# A nanobody against a CBS domain-containing protein

Target, a CBS domain-containing protein from Oscillospiraceae: MKVRDIMTNPAISVTGEDTVCEAARVMQAHNIGALPVVSEKNTVDGIVTDRDIVLRTVSRGKDACEMKVKDIMTTEVEKITPDTDIKDAVKRLGTDKIRRVPVIEKNELVGMLSIGDIATQSGFNAEIAEAICEISK

Starting nanobody: QVQLQESGGGLVQAGGSLRLSCAASGTSLIDYRVGWYRQAPGKERELVAGISIVGSTYYADSVKSRFTISRDNAKNTVYLQMNSLKPEDTAVYYCAARELGVTRYSYWGQGTQVTVSS

Computed backbone of the complex, before any changes:
């Protein structure tokens, strides 16, 4: 089973010029905690998380509606390909301590893989449990 | 379905001003980012101004300080005030809209011609 078989497609995303509060609204509307940040060419420039918003705007008393996503996003982005085997992808999520990862093909965003996407499949319970343990610390 | 209609284009002398309007029907623009693009003959379409749901704005360097984008959600309309117009501003101007979570502009108007004579 490959990442392309279960990944979320199309991926929900934002741009660096979107405001942080708009990113938060996207997170709320789709019940997700991480968004890929893309260029006009659909290349991934970064990732922004609900934790980033809390730690880099709210906790510092800044107005999220006056800040742009590019100002708080993480630019070192862990990525996988659609041809990655699911067991390898689950291990990668655990090792990198992330619950969601952008799926990239030819430098373009093609999807998003979450640990929840994998959890709806049978046959990965041991791998998911190990990954959750590593993510949780 | 969102439909966008531009108006306010025309012929103006260099140094003059025009105000473009983008009226929407079929849905409210309150939850949409709106942008103004322009396309001169033989050139690619470029984003010249954008306005977020919360009123945060973007301007291309070529139009900064001369153009002002604004929105009136009660009238379901976005405006582009273009001051100190130059012949290089001559283009077809398009209004475009996108939802949050979608980075590609999916809804486009028909365009309005702006011609700036020297």
């Amino acid at each position: 089973m490959k990442v392309r078989d279960i990944m979320t497609n199309p991926a929900i995303s934002v741009t660096g010029e979107d405001t942080v509060c708009e990113a938060a609204r996207v997170m709320q509307a789709h019940n997700i905690g991480a968004l890929p940040v893309v260029s006009e060419k659909n290349t991934v420039d970064g990732i922004v998380t609900d934790r980033d918003i809390v730690l880099r705007t709210v906790s510092r008393g800044k107005d999220a509606c006056e800040m742009k996503v590019k100002d708080i996003m993480t630019t070192e982005v862990e990525k996988i390909t659609p041809d990655t085997d699911i067991k390898d992808a689950v291990k990668r999520l655990g090792t990198d301590k992330i619950r969601r990862v952008p799926v990239i093909e030819k430098n373009e965003l093609v999807g998003m893989l979450s640990i929840g996407d994998i959890a709806t499949q049978s046959g990965f319970n041991a791998e998911i449990a190990e990954a959750i343990c590593e993510i949780s610390k | 379905q969102v439909q966008l209609q531009e108006s306010g284009g025309g012929l103006v002398q260099a140094g003059g001003s025009l105000r473009l309007s983008c009226a929407a029907s079929g849905t409210s623009l309150i939850d949409y980012r709106v942008g103004w693009y322009r396309q001169a003959p033989g050139k690619e379409r470029e984003l010249v101004a954008g306005i977020s749901i919360v009123g945060s704005t973007y301007y291309a360097d070529s139009v900064k300080s001369r153009f002002t984008i604004s929105r009136d959600n009660a009238k379901n309309t976005v405006y582009l005030q273009m001051n100190s117009l130059k012949p290089e501003d001559t283009a077809v101007y398009y209004c475009a809209a996108r939802e949050l979570g979608v980075t590609r502009y999916s809804y486009w108007g028909q365009g309005t011609q702006v011609t700036v004579s020297s």

The site includes the target's helical residues C21, E22, R25, V26 and H30, strand residue V38, and loop residues in or near the stretch A11 to T19, along with E40, C65 and K68. Numbering is sequential along each chain, not by an antibody scheme.

All structures and effects on binding here are computed estimates, and none has been measured. Each step mutates the parent, meaning the best design so far.

## CDR1 and CDR2 at the target helix

Q: Does R33→N in CDR1 improve predicted binding, or is it a liability?

A: It is a large liability. The parent's R33 forms salt bridges with target D18 and E22, whereas the mutant has no reliable placement on the target. Asparagine is short and neutral, so it probably cannot serve these acids. R33 stays.

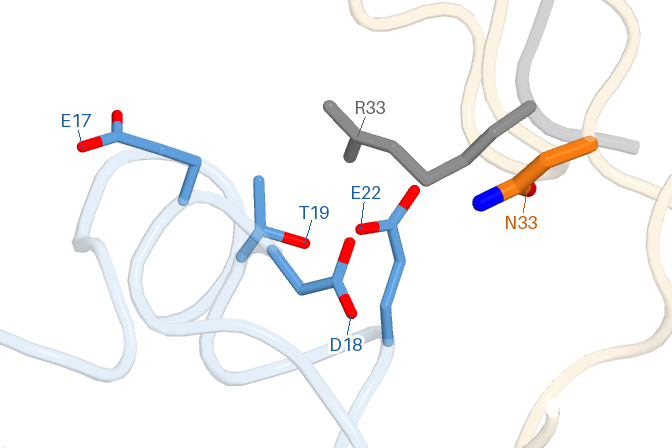
R33→N near target D18 and E22, with the old side chain gray, the new one orange and target residues blue, as in all close-ups. In every panel, a dashed line is a polar contact in that particular model; some don't hold up in repeat predictions, and the text doesn't count them.

Q: What does I53→R in CDR2 do to complex formation?

A: Complex formation is predicted to be strongly disfavoured. I53 lies against target R25 and hydrogen-bonds through its backbone to target E22. With arginine, no dependable arrangement emerges, perhaps because its positive charge is repelled by R25. I53 stays.

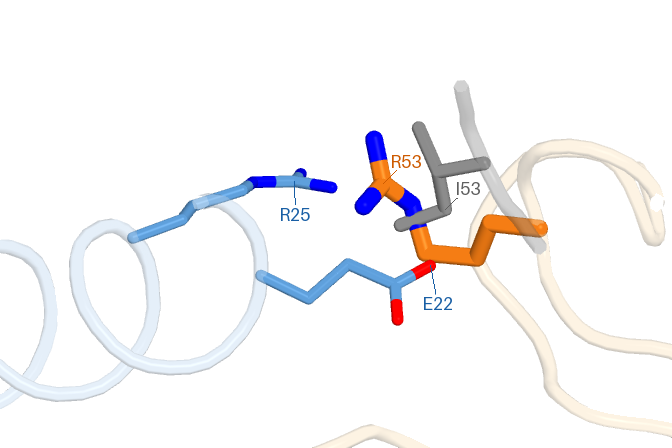
I53→R beside target E22 and R25.

## CDR1 and CDR3 around the target loop

Q: Is it true that Y32→L in CDR1, together with V102→Y in CDR3, would leave binding unaffected?

A: No, predicted binding rises. Neither residue at 32 makes a lasting target contact. V102 only grazes target S13, while the larger Y102 packs against target I12, a plausible hydrophobic gain. Elsewhere, binder V54 picks up target T19 and binder L100 loses target R25. The mutations come together, so neither can take the credit alone. Both enter the parent.

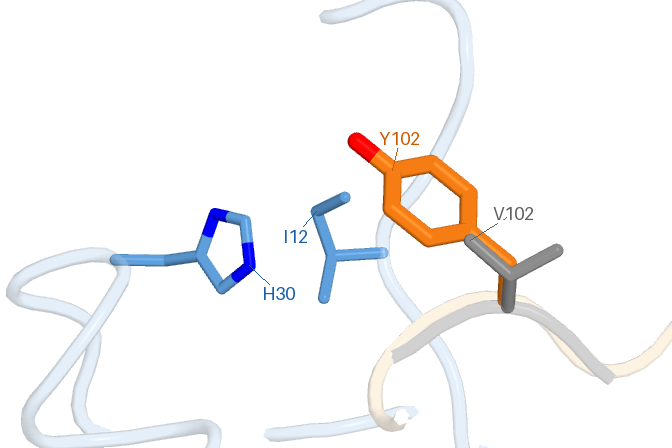
V102→Y beside target I12 and H30.

Q: Does T103→P in CDR3 sacrifice binding strength?

A: No, predicted strength improves. Proline covers the same target residues as threonine, S13, V14, T15 and V38, and binder L100 regains target R25. Proline's ring restricts the backbone, which may hold CDR3 in a shape that fits. P103 is carried forward.

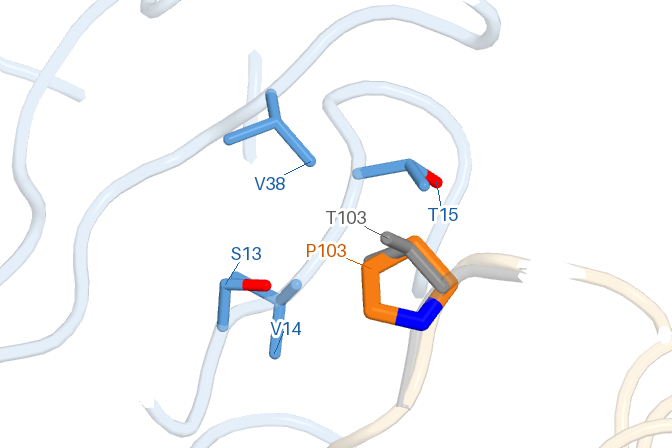
T103→P against target S13, V14, T15 and V38.

## CDR2 along the target's loops

Q: If Y58→N were the only difference from the parent, would binding remain the same?

A: No, it is predicted to increase. Both side chains rest on target E17. Binder R33 now also lies against E17, but gives up its salt bridge to target E22. A compact polar residue may suit this charged edge, though the contacts do not clearly explain the gain. N58 joins the parent.

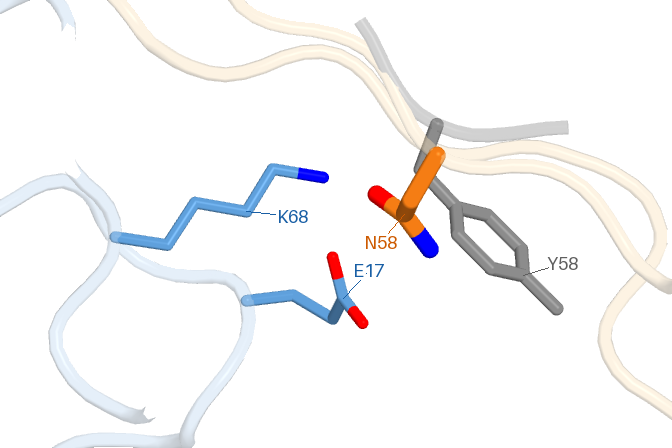
Y58→N near target E17 and K68.

Q: Does T57→S help predicted binding, or hurt it?

A: Neither; it is about neutral. The backbone hydrogen bond from T57 to target K68 fades to a light touch with serine, and binder V54 loses target T19. Meanwhile, binder R33 recovers its salt bridge to target E22 and hydrogen-bonds to the backbone of target E17. These shifts may cancel out. The parent keeps T57.

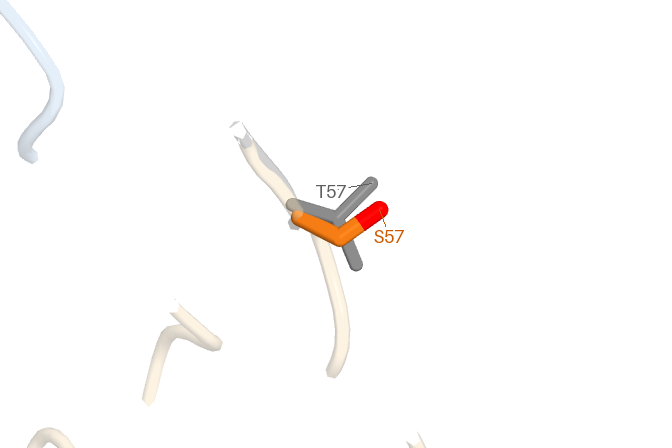
T57→S, with no target residue near enough to be drawn.

Q: How does S52→D affect complex formation?

A: Complex formation is predicted to be heavily disfavoured. S52 just brushes target T19 and E22, and the aspartate mutant cannot be placed with confidence. Extra bulk may not fit here, and a negative charge beside E22 would likely add repulsion. S52 stays.

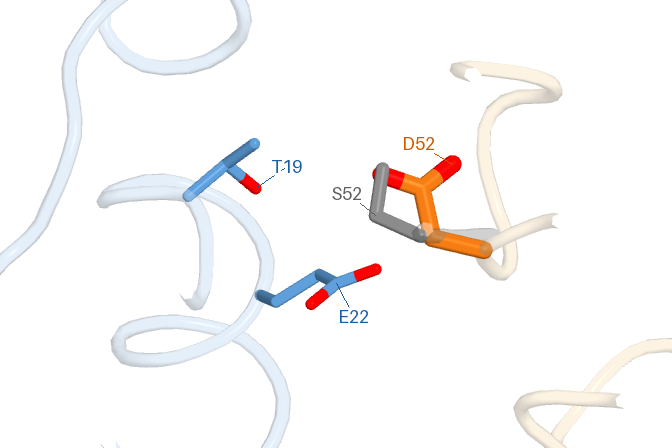
S52→D near target T19 and E22.

## CDR3 and CDR1 across the site

Q: Would P103→V leave binding unaffected?

A: No, predicted binding drops. Valine keeps target T15 and V38 but loses S13 and V14. Binder L100 also slips off target R25, and binder Y102 off target H30, which it touches in this parent. Both threonine and valine trail proline, suggesting that the ring's shape matters more than hydrophobicity alone. P103 stays.

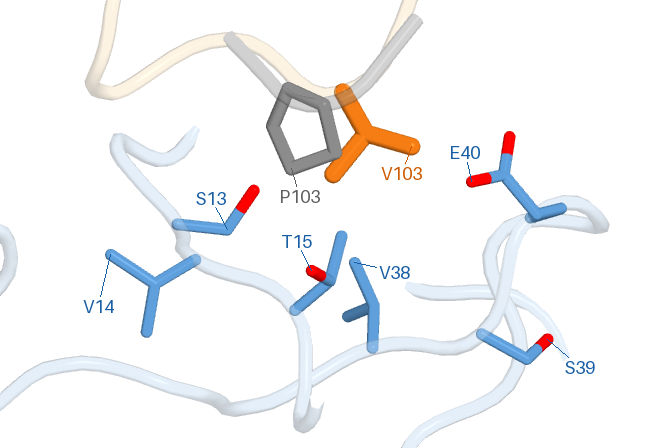
P103→V near target S13, V14, T15 and V38.

Q: Does combining R33→E with L100→A cost binding strength?

A: Yes, a great deal of predicted strength is lost. In the parent, R33 pairs with target D18 and L100 lies across target E22 and R25; the double mutant finds no convincing position. Glutamate would face acids with a like charge, and alanine would cover less of the helix, but their effects cannot be separated. Neither is kept.

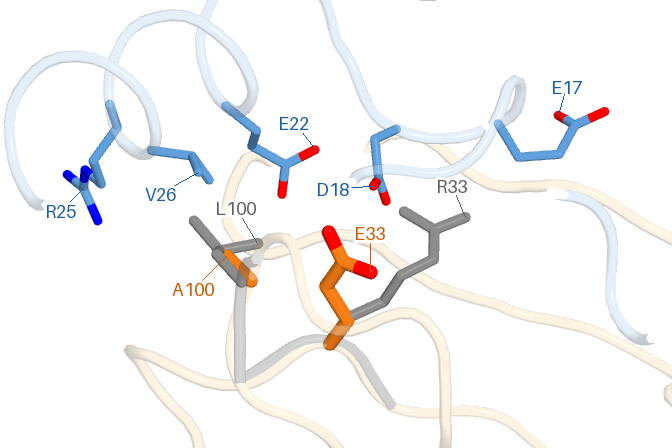
R33→E and L100→A, laid onto the parent's pose, near target D18, E22 and R25.

Q: With G101→Y as the sole change, would binding stay the same?

A: No, it is predicted to fall sharply. G101 makes a backbone-to-backbone hydrogen bond with target S13, and the tyrosine mutant yields no trustworthy complex. Glycine, lacking a side chain, lets backbones approach closely, and a bulky ring probably prevents that. G101 stays.

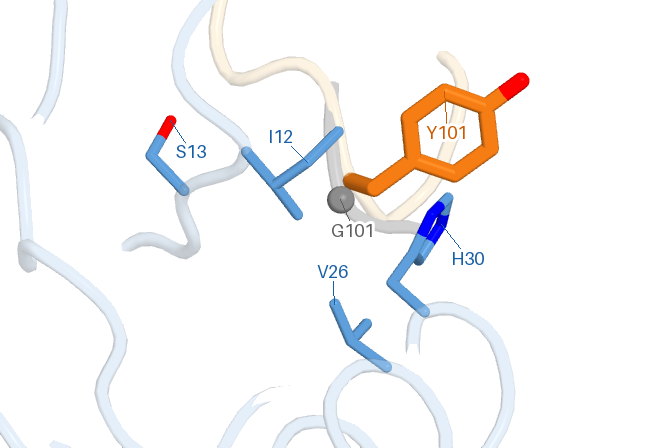
G101→Y near target I12, S13, V26 and H30.

## The edges of the site

Q: Is N58→R an asset or a liability?

A: It is a predicted liability. Arginine still rests on target E17 and adds a salt bridge to target E40. However, binder T57 loses its hydrogen bond to target K68, binder V54 loses target T19, and binder R33 shifts from target E17 toward D18 and E22. As with tyrosine, a large residue here may disturb its neighbours, so an added salt bridge need not be a net gain. N58 stays.

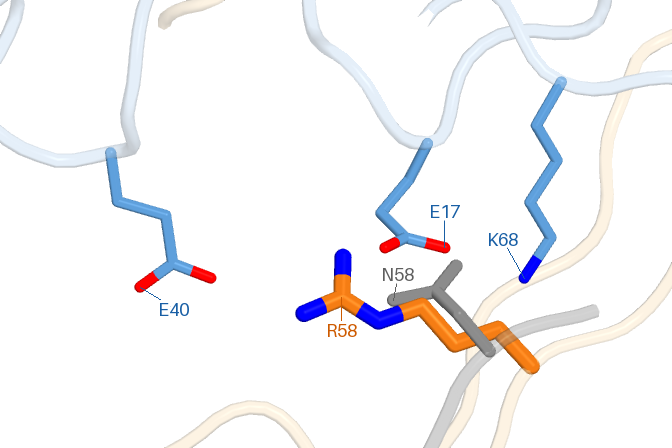
N58→R near target E17, E40 and K68.

Q: What should we expect of Y102→H for complex formation?

A: Complex formation is predicted to be disfavoured. Y102 packs against target I12 and H30, whereas histidine merely skims target I12 and S13. The smaller, more polar ring seems to cover this patch less well. Y102 stays.

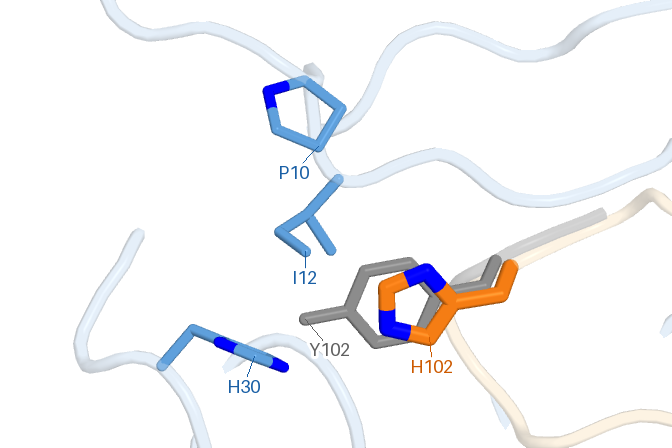
Y102→H near target P10, I12 and H30.

Q: Is binding indifferent to V54→H in CDR2?

A: No, binding is predicted to rise. Histidine keeps valine's contacts with target C21 and C65 but loses T19. Binder R33 regains the salt bridge to target E22 and hydrogen-bonds to the backbone of target E17, while binder Y102 leaves target H30. A flat ring may sit well against the cysteines. The shift in R33 may help too, though a similar one brings no net gain with T57→S. H54 enters the parent.

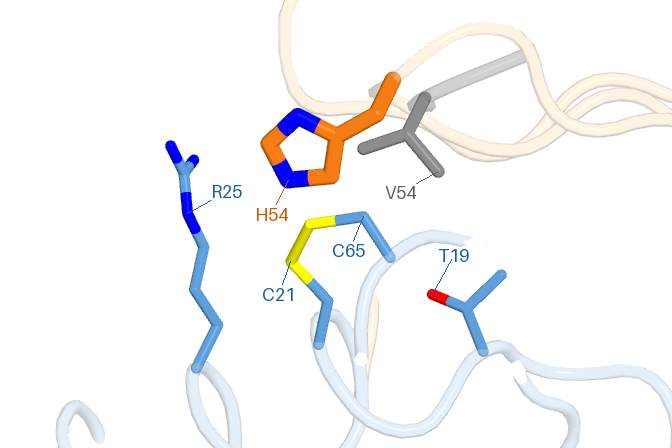
V54→H near target T19, C21, R25 and C65.

## CDR1 and CDR2 around target E22 and R25

Q: Do D31→S and H54→L together give up binding strength?

A: Yes, predicted strength falls steeply. D31 forms a salt bridge with target R25, while serine holds no steady contact. Leucine at 54 keeps target C65 but loses C21. Either loss could be responsible, since neither mutation is tested alone. The parent keeps D31 and H54.

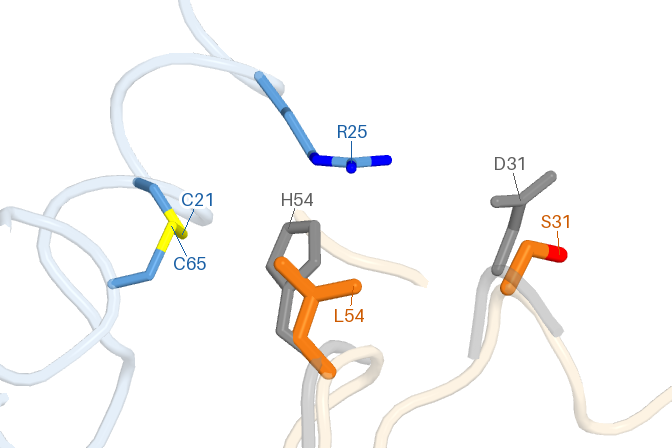
D31→S and H54→L near target C21, R25 and C65.

Q: If only R33→A set a design apart from the parent, would binding be unchanged?

A: No, it is predicted to decrease greatly. Alanine loses the salt bridges to target D18 and E22 and the hydrogen bond to the backbone of target E17. Binder I53 also stops packing on target E22 and R25. New hydrogen bonds from binder S52 and H54 to E22 evidently do not compensate. R33 stays.

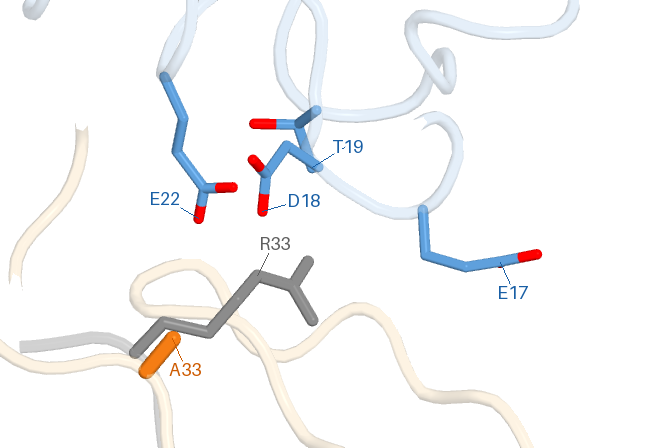
R33→A near target E17, D18, T19 and E22.

Q: Does S52→T benefit binding, or work against it?

A: It works strongly against predicted binding. Threonine presses on target E22, which serine only brushes, while binder Y37 loses a hydrogen bond to target E40 and binder N58 leaves target E17. One extra methyl group may be enough to shift the interface. Since aspartate also fares badly, space here appears tight. S52 stays.

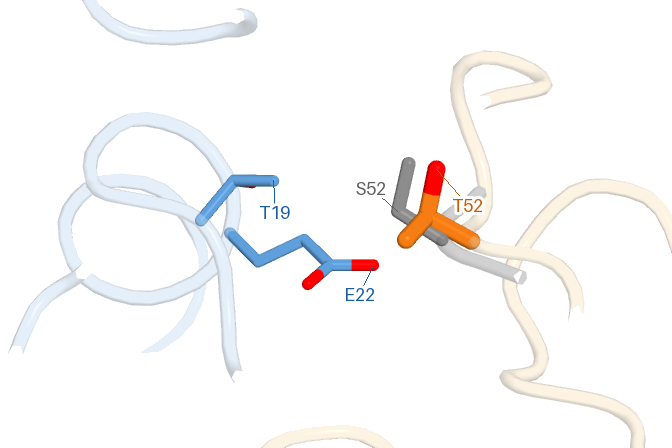
S52→T near target T19 and E22.

## What the target wants

The best design carries Y32→L, V54→H, Y58→N, V102→Y and T103→P. It is predicted to bind far better than the start, with a confidently modelled interface.

Final nanobody: QVQLQESGGGLVQAGGSLRLSCAASGTSLIDLRVGWYRQAPGKERELVAGISIHGSTNYADSVKSRFTISRDNAKNTVYLQMNSLKPEDTAVYYCAARELGYPRYSYWGQGTQVTVSS

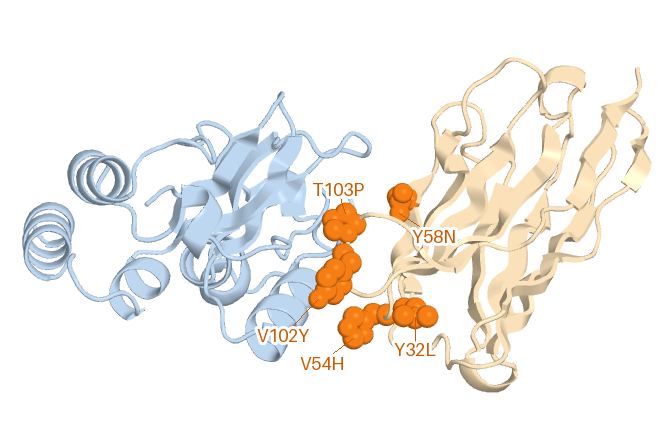
The final complex, with the target pale blue, the binder pale orange and side chains that differ from the start as orange spheres.

The predictions favor a long, positive side chain facing target D18 and E22. Binder R33 fills this role, and every design that replaces it fares far worse. Binder R98 also pairs with D18, though it is never varied. Around target R25, the favored design keeps hydrophobic I53 and L100 and acidic D31, although the last two are only changed alongside other mutations.

In CDR3, the predictions favor glycine at 101 against the backbone of target S13, a large aromatic ring at 102 on target I12, and proline at 103 over target S13 to T15 and V38. In CDR2, they favor a small serine at 52, histidine at 54 against target C21 and C65, and a compact asparagine at 58 beside target E17. Position 57 tolerates serine or threonine.

They argue against a short or acidic residue at binder position 33, arginine at 53, added bulk at 52 or 101, and large side chains at 58, even one that gains a salt bridge.